# Substitutions in a minibinder against an Rrf2 family regulator

The target is an Rrf2 family transcriptional regulator from Paenibacillaceae.

Target sequence: MSVADKGIDFGPPHFKIALHALARLARNNSITSSAVIAGQVDSHATFLRRVLQALTLAGIVESRGGREGGYLLKKSASLLTLGEIYEAVHPGRRSCCGGEAFKAPSSECGEASVLLDQELERILHEAESNTIQFLNQFTLDQVMCRIPFFKERA

Starting binder sequence: GLSDEEWEAWKRDRRELMDEYAPELGPEFQVFRDAYEAAGDDEEANDRLWQEFNAAVLAAQNQ

Structure prediction before any mutation:
Amino acid sequence: MSVADKGIDFGPPHFKIALHALARLARNNSITSSAVIAGQVDSHATFLRRVLQALTLAGIVESRGGREGGYLLKKSASLLTLGEIYEAVHPGRRSCCGGEAFKAPSSECGEASVLLDQELERILHEAESNTIQFLNQFTLDQVMCRIPFFKERA
Amino acid sequence: GLSDEEWEAWKRDRRELMDEYAPELGPEFQVFRDAYEAAGDDEEANDRLWQEFNAAVLAAQNQ
Repeated sequence: MSVADKGIDFGPPHFKIALHALARLARNNSITSSAVIAGQVDSHATFLRRVLQALTLAGIVESRGGREGGYLLKKSASLLTLGEIYEAVHPGRRSCCGGEAFKAPSSECGEASVLLDQELERILHEAESNTIQFLNQFTLDQVMCRIPFFKERA
Repeated sequence: GLSDEEWEAWKRDRRELMDEYAPELGPEFQVFRDAYEAAGDDEEANDRLWQEFNAAVLAAQNQ
């Protein structure tokens, strides 16, 4: 996993890969194949494929088939927040409150463990919501404008 | 455009991605798999297939 080979850990690998891919797509302002993107972000094809699909389903990128196909940024970088990108690659974070019912434990220790897991999931969901709210203050364009290589396009 | 090698790699990548969504699509999955095999190198058919596939996945996820 070469993108995550680290100096600084920017969070989950999918979010970091999404940011790099989207910044490249916004800069290119033209349809770009997954092979070209993979080379630019130095990522395994499996991670990139899943990230690009999640971004397509979220309406952030457009996927086109055929030999001239690839990906194109569908939403303007000035309207796309980091929170939206984060949510696109981490869907379903609410499952702790709406998930399958836990099986009843056979002991008080097992019951306490289930309740502890539930409380932890509640706290983590709240922390993630706060993280998304914070990330929504930044657009992709704002981030790109701080970096000369990315500032020149679009 | 893509070279012949890049095009074949792209098709394999899309097939593998489609297979990953089989549990979410249930019976509809086979419709898309059959359409993938029928489309072959037909670029319009591939584009239409992938737009319909993405719509079906989104609908299944919104249940």

Every structure and binding effect described here is predicted by computation rather than measured.

## E43R

Glu43, in the binder's third helix, rests against the target loop at Gly66 and Arg67, forming a salt bridge with Arg67 and a hydrogen bond to its backbone. The predicted affinity class for E43R is compromised relative to the starting design. No reliable bound arrangement emerges, but the charge reversal suggests a cause: an acid that paired with Arg67 becomes a base likely to repel it.

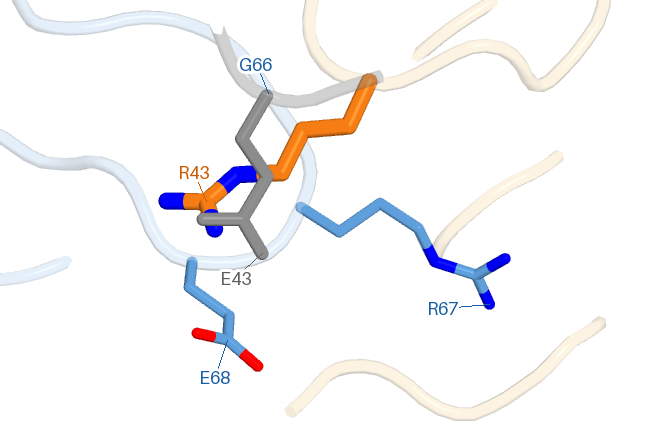
E43R beside target Gly66, Arg67 and Glu68, with the old side chain gray, the new one orange and target residues blue. These views use one predicted model apiece and draw its polar contacts as dashes; only those that persist from model to model count as bonds in the text.

## E20Q+E43K

Binder Glu20, in the first helix, forms a salt bridge with target Arg50, as Glu43 does with Arg67. Predicted binding after E20Q+E43K deteriorates sharply, and the mutant's placement is uncertain. Neutralizing one acid and reversing the other probably spoils the match to this arginine-rich surface, although their separate shares are unknown.

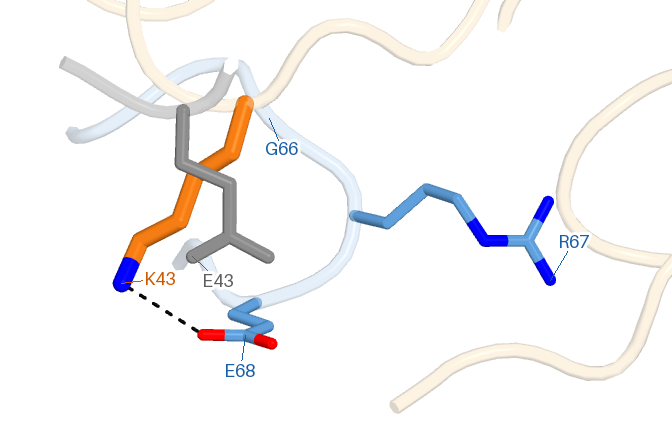
E43K with target Gly66, Arg67 and Glu68.

## L17Y

Leu17, in the binder's first helix, lies against Arg49 and Gln53 on a target helix. Variant L17Y behaves in the prediction as a compromised binder. Its contacts cannot be read with confidence; the long, rigid ring may fit poorly in a space that suits leucine.

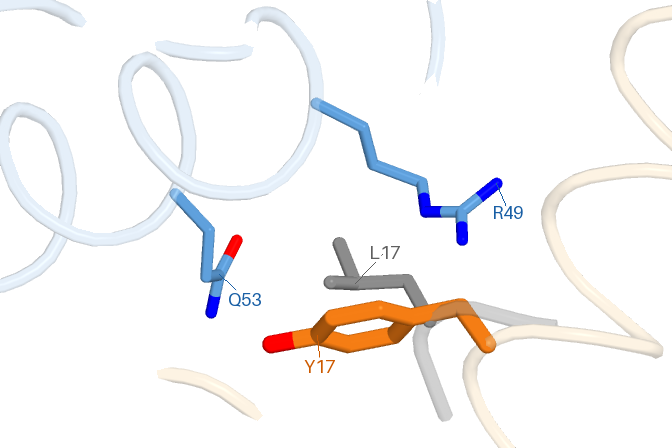
L17Y near target Arg49 and Gln53, with the mutant superimposed on the earlier design's pose.

## F53Y

Binder Phe53, in the third helix, only grazes target Gln53. When it comes to F53Y, predicted binding gets worse. Merely a hydroxyl group is added, and with no dependable model of the complex, the contacts do not explain its cost.

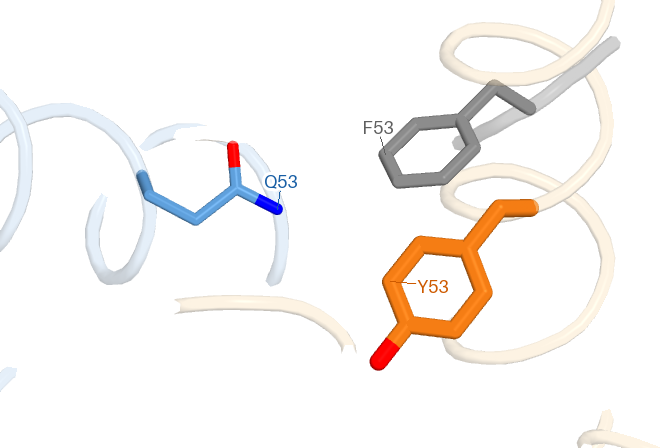
F53Y beside target Gln53.

## W10T

Trp10, in the binder's first helix, sits against target Gly65. With W10T in place, the binder is predicted to underperform the best design so far, still the starting one. The mutant has no well-defined docking position. A glycine leaves the target backbone open to a broad ring, and threonine is plausibly too small to cover it.

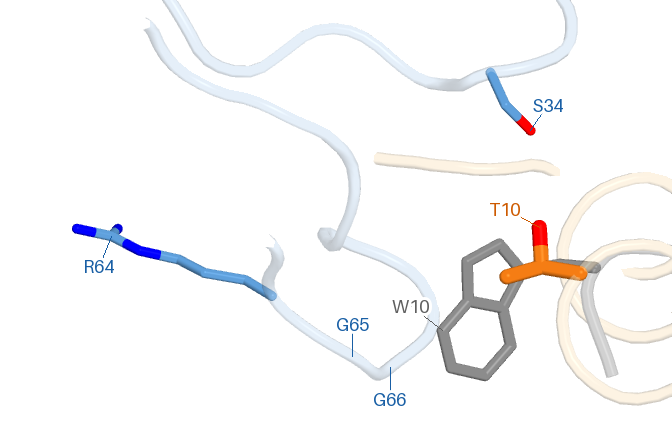
W10T near target Ser34, Arg64, Gly65 and Gly66, with the mutant overlaid on the earlier design's pose.

## F29L+E43D

Phe29, in the binder's second helix, has no persistent contact with the target, while Glu43 engages Gly66 and Arg67. The F29L+E43D pair greatly boosts predicted affinity, and this mutant becomes the best design so far.

Leu29 also makes no lasting contact. Asp43 gives up the salt bridge but stays against Arg67 and hydrogen-bonds to the backbones of both Arg67 and Glu68, despite lying near the like charge of Glu68. Binder Trp10, Asp47 and Trp50 gain contact with target Arg49, Arg64 and Gln53, respectively, while binder Glu16 and Leu17 let go of Arg49. The shorter acid may suit the loop's backbone NH groups, but Leu29 could act through the binder's fold, so neither substitution can be credited alone.

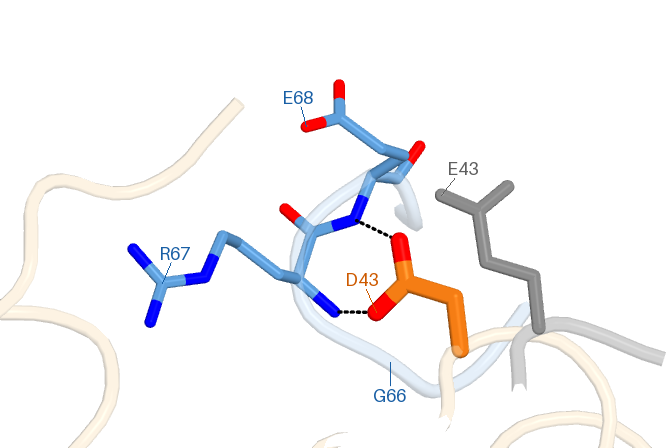
E43D with target Gly66, Arg67 and Glu68.

## N54K

Asn54, in the binder's third helix, hydrogen-bonds to target Gln53. The predicted affinity class for N54K is severely compromised, and no trustworthy pose is found. An amide can both donate and accept hydrogen bonds at short reach. Lysine is longer and only donates, and its positive charge may be unwelcome on this face of the target.

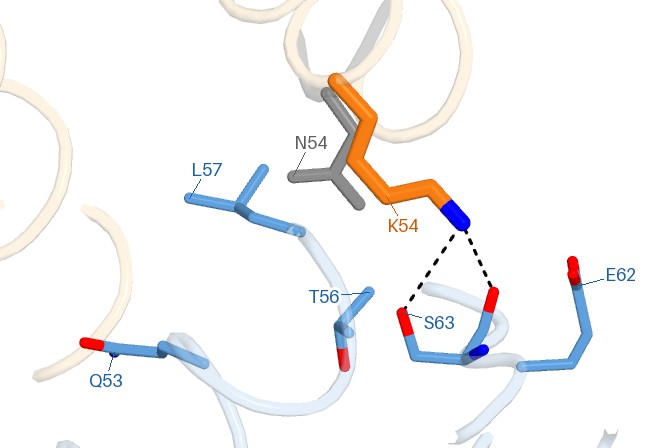
N54K among target Gln53, Thr56, Leu57, Glu62 and Ser63.

## R14N

Arg14, in the binder's first helix, makes no consistent contact with the target. Predicted binding after R14N improves, and the substitution is carried forward alongside F29L+E43D.

Asn14 lies against target Arg49 and hydrogen-bonds to it. The binder's Trp10 backbone also gains a hydrogen bond to Arg49, its Asp13 a salt bridge with Arg50, and its Asp43 contact with Gly66. Replacing a positive charge with a small hydrogen-bond acceptor probably lets Arg49 settle against the helix.

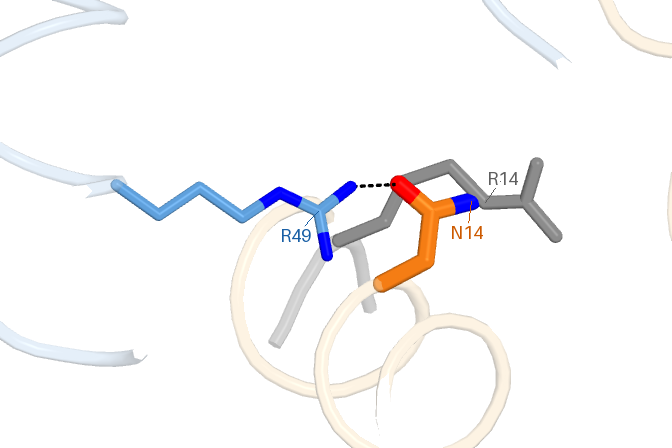
R14N beside target Arg49.

## E20M

Binder Glu20 lies along target Arg50 and pairs with its charge. Variant E20M is modelled as a much poorer binder than the best design so far. Met20 still touches Arg50 but cannot form the salt bridge. Binder Glu6 also loses contact with Ala35, and the Trp10 backbone loses its bond to Arg49. Nonpolar contact seems a poor replacement for the charge, consistent with the earlier mutant containing E20Q.

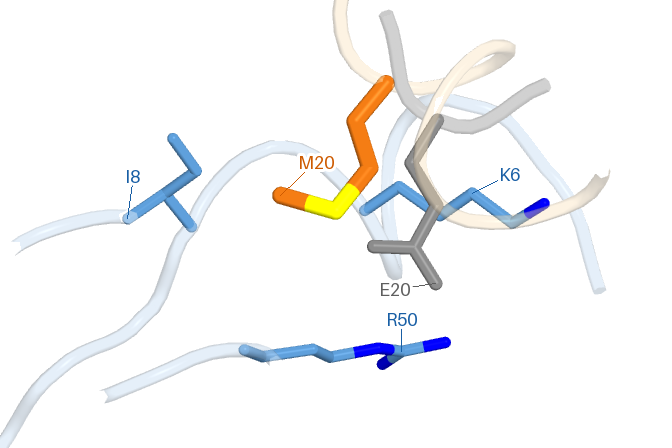
E20M with target Lys6, Ile8 and Arg50.

## L17I+D47E

Binder Leu17 now rests against target Arg50 and Gln53. Asp47, in the third helix, touches target Arg64 and Gly65 and hydrogen-bonds to the Gly65 backbone. With L17I+D47E, predicted binding gets far worse.

Ile17 keeps Gln53 but trades Arg50 for Arg49, and Glu47 retains Gly65 contact without the hydrogen bond. Binder Glu16 gains a salt bridge with Arg50 while Asp13 loses its own, along with its Thr46 contact, and Asp43 loses its bond to the Arg67 backbone. Both substitutions preserve chemical class, so shape or reach is the likely problem, at either position or both.

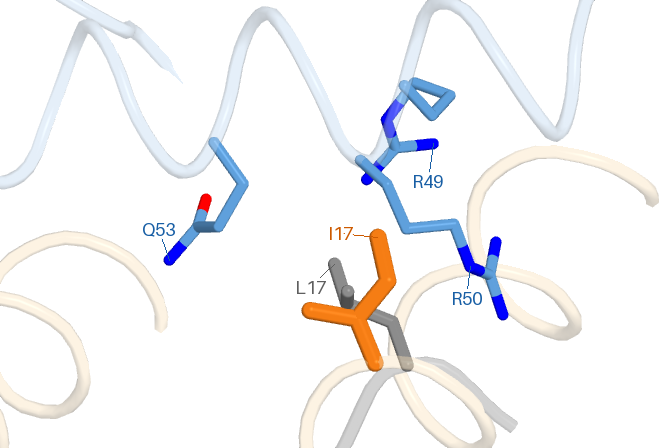
L17I with target Arg49, Arg50 and Gln53.

## L17G

Here the side chain of binder Leu17, which meets target Arg50 and Gln53, is removed entirely. With L17G in place, the binder is expected to fall far short of the best design so far. Gly17 holds no stable contact, binder Tyr21 moves from Leu57 toward Arg50, and Asp13 loses its Thr46 contact and Arg50 salt bridge. The missing bulk probably lets the helix shift, and glycine may also weaken the helix itself.

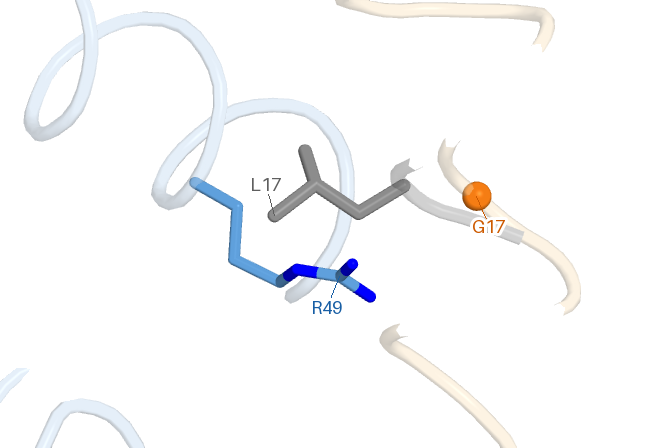
L17G near target Arg49, with the old binder superimposed on the new pose.

## Y21F+Q51Y

Tyr21, in the binder's first helix, leans on target Gln53 and Leu57. Gln51, in the third, hydrogen-bonds to the backbone of Ser63 in a target strand. The Y21F+Q51Y pair heavily compromises predicted affinity.

Phe21 spreads its contact to Arg50 and Ala54 as well, but Tyr51 finds no regular partner. Binder Asp43 no longer rests against Gly66 and Arg67 or bonds to the Glu68 backbone. A looser hold on the strand and loop may outweigh the wider nonpolar contact, though neither substitution is tested separately.

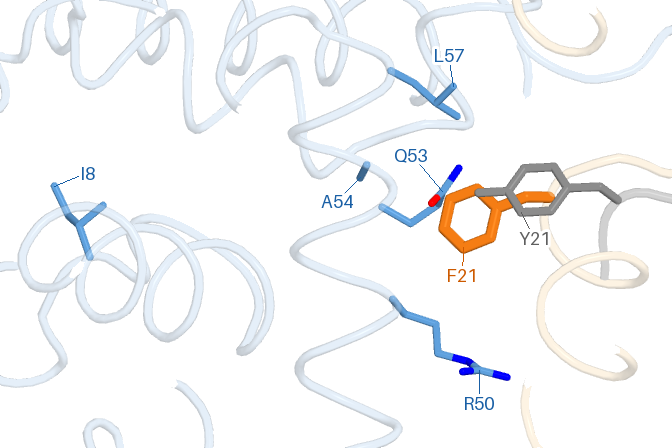
Y21F among target Ile8, Arg50, Gln53, Ala54 and Leu57.

## E6A+F53L

Glu6, early in the binder's first helix, touches target Ala35, and binder Phe53 brushes target Gln53. The predicted affinity class for E6A+F53L is severely compromised. The bound geometry is unresolved, so the cause is open: alanine may fail to reach Ala35, or leucine may alter packing within the binder.

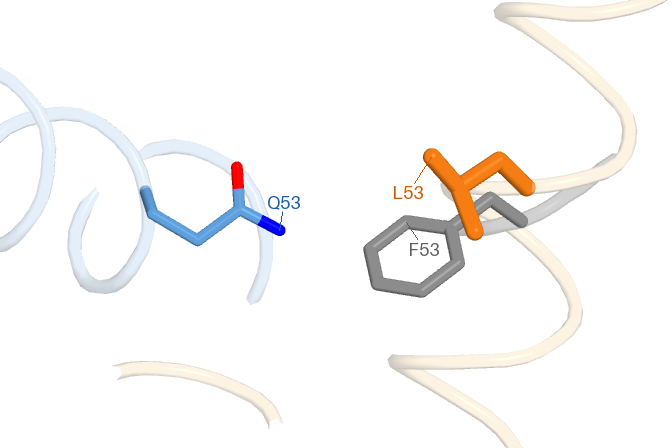
F53L near target Gln53, with the mutant placed on the earlier design's pose.

## E6D

This substitution shortens binder Glu6, the neighbor of target Ala35, while keeping its charge. Predicted binding after E6D deteriorates sharply. Asp6 hardly reaches Ala35. Binder Asn46 gains contact with Gly66, but Asp13 loses its salt bridges with Arg49 and Arg50, and Asp47 no longer lies against Gly65. Length appears to matter here, which would also fit the mutant containing E6A.

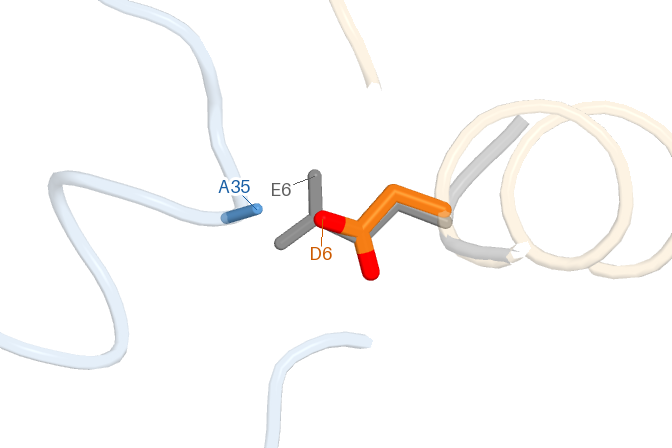
E6D beside target Ala35.

## E16Q

Glu16, in the binder's first helix, makes only glancing contact with target Arg50. Variant E16Q behaves in the prediction as a greatly compromised binder. Gln16 has no enduring contact. Binder Asp13 gains a hydrogen bond to Thr46 and contact with Arg49 but loses its Arg50 salt bridge, while Asn14 and the Trp10 backbone lose their hydrogen bonds to Arg49. The acid may help position these arginines through longer-range attraction.

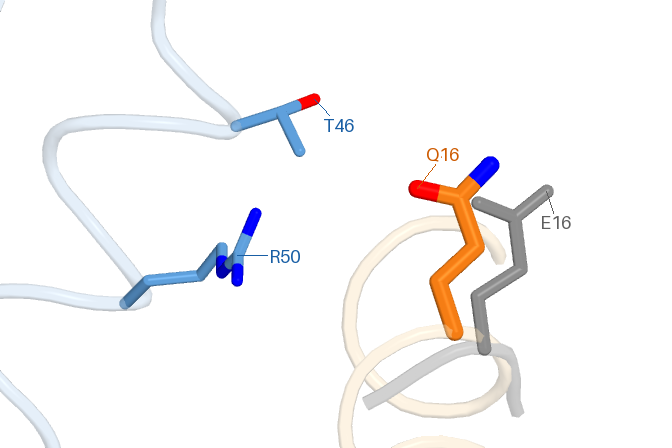
E16Q with target Thr46 and Arg50.

## L2N+W10N

Leu2, in the binder's N-terminal loop, hydrogen-bonds to target Arg67 through its backbone. Trp10 lies against target Arg49 and also bonds to it through its backbone. For L2N+W10N, predicted binding gets far worse.

Asn2 touches Arg67 and bonds to its backbone, while Asn10 hydrogen-bonds to Arg49 without the ring's packing. Despite some new contacts nearby, binder Asp13 loses its Thr46 contact and Arg50 salt bridge, and Asp43 leaves Gly66. A need for bulk at position 10 would agree with W10T, but L2N may contribute too.

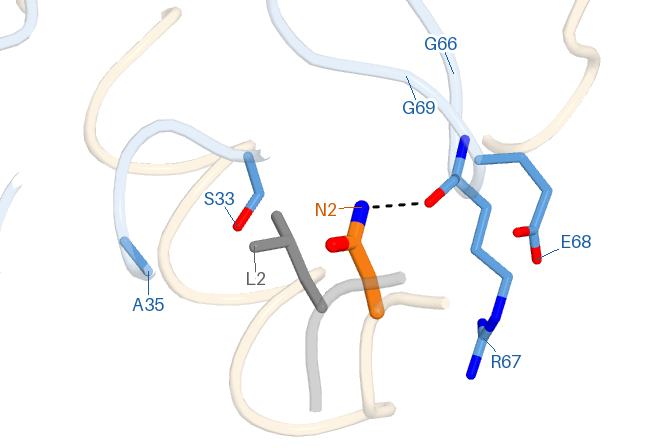
L2N with target Ser33, Ala35, Gly66, Arg67, Glu68 and Gly69.

## L17K

Binder Leu17 offers a nonpolar surface to target Arg50 and Gln53. With L17K in place, the binder is predicted to underperform the best design so far by a wide margin. Lys17 only skims Thr46, and binder Tyr21 picks up Thr46 and Arg49. The Trp10 backbone loses its bond to Arg49, and Asp13 its Thr46 contact and Arg50 salt bridge. Charge repulsion probably adds to the loss of leucine's shape, which no replacement tried here appears to reproduce.

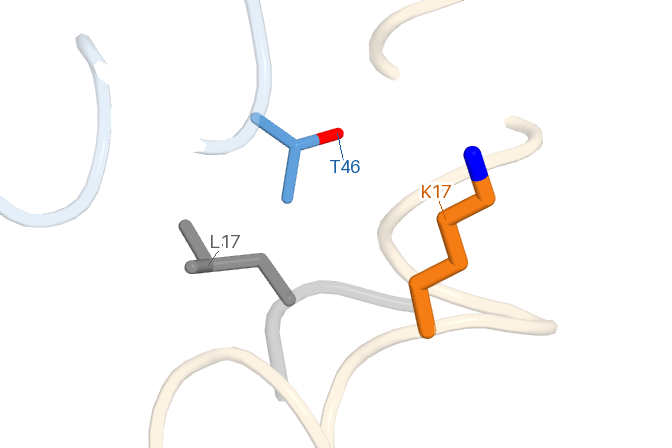
L17K near target Thr46, with the old binder overlaid on the new pose.

## The final design

The best design overall carries R14N+F29L+E43D. It is predicted to bind far better than the starting design, with a confidently modelled interface.

Final binder sequence: GLSDEEWEAWKRDNRELMDEYAPELGPELQVFRDAYEAAGDDDEANDRLWQEFNAAVLAAQNQ

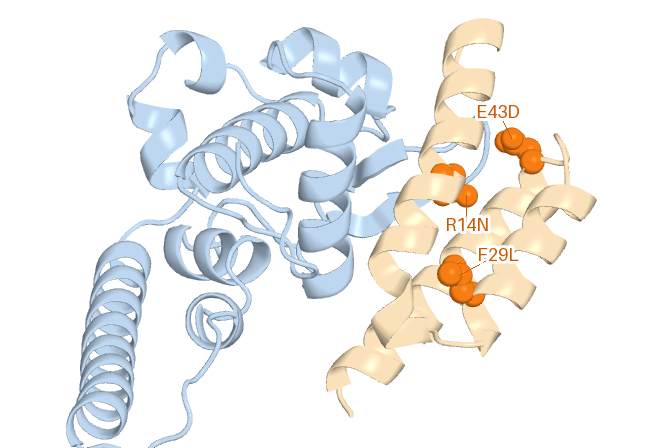
The whole final complex, with the target pale blue, the binder pale orange and side chains that differ from the start as orange spheres.

## What the predictions favor

Opposite target Arg49 and Arg50, the predictions favor acids and hydrogen-bond acceptors on the binder's first helix: Asp13 and Glu20 for salt bridges, Glu16 nearby, and the small, neutral Asn14. Around them, they favor the broad ring of Trp10, the particular shape of Leu17, and a Glu6 long enough to reach target Ala35.

Along the target's strand and loop from Ser63 to Glu68, the favored design bonds to exposed backbone through the short acids Asp43 and Asp47, the amide of Gln51 and its own N-terminus. Binder Trp7 and Trp50 cover this stretch and Asp4 pairs with Arg67, although these residues are never varied. Near target Gln53 and Leu57, the design keeps the amide of Asn54 and the nonpolar surfaces of Tyr21, Val57 and Leu58, with Phe53 at the margin. Leu29 is supported only in company with Asp43.

The predictions argue against positive charge at binder positions 14, 17, 43 and 54, against neutralizing Glu16 or Glu20, and against shrinking Glu6, Trp10 or Leu17. Even conservative substitutions at lightly touching positions, such as E6D, E16Q and F53Y, lower predicted binding, so a small contact is no sign that a position is free to change.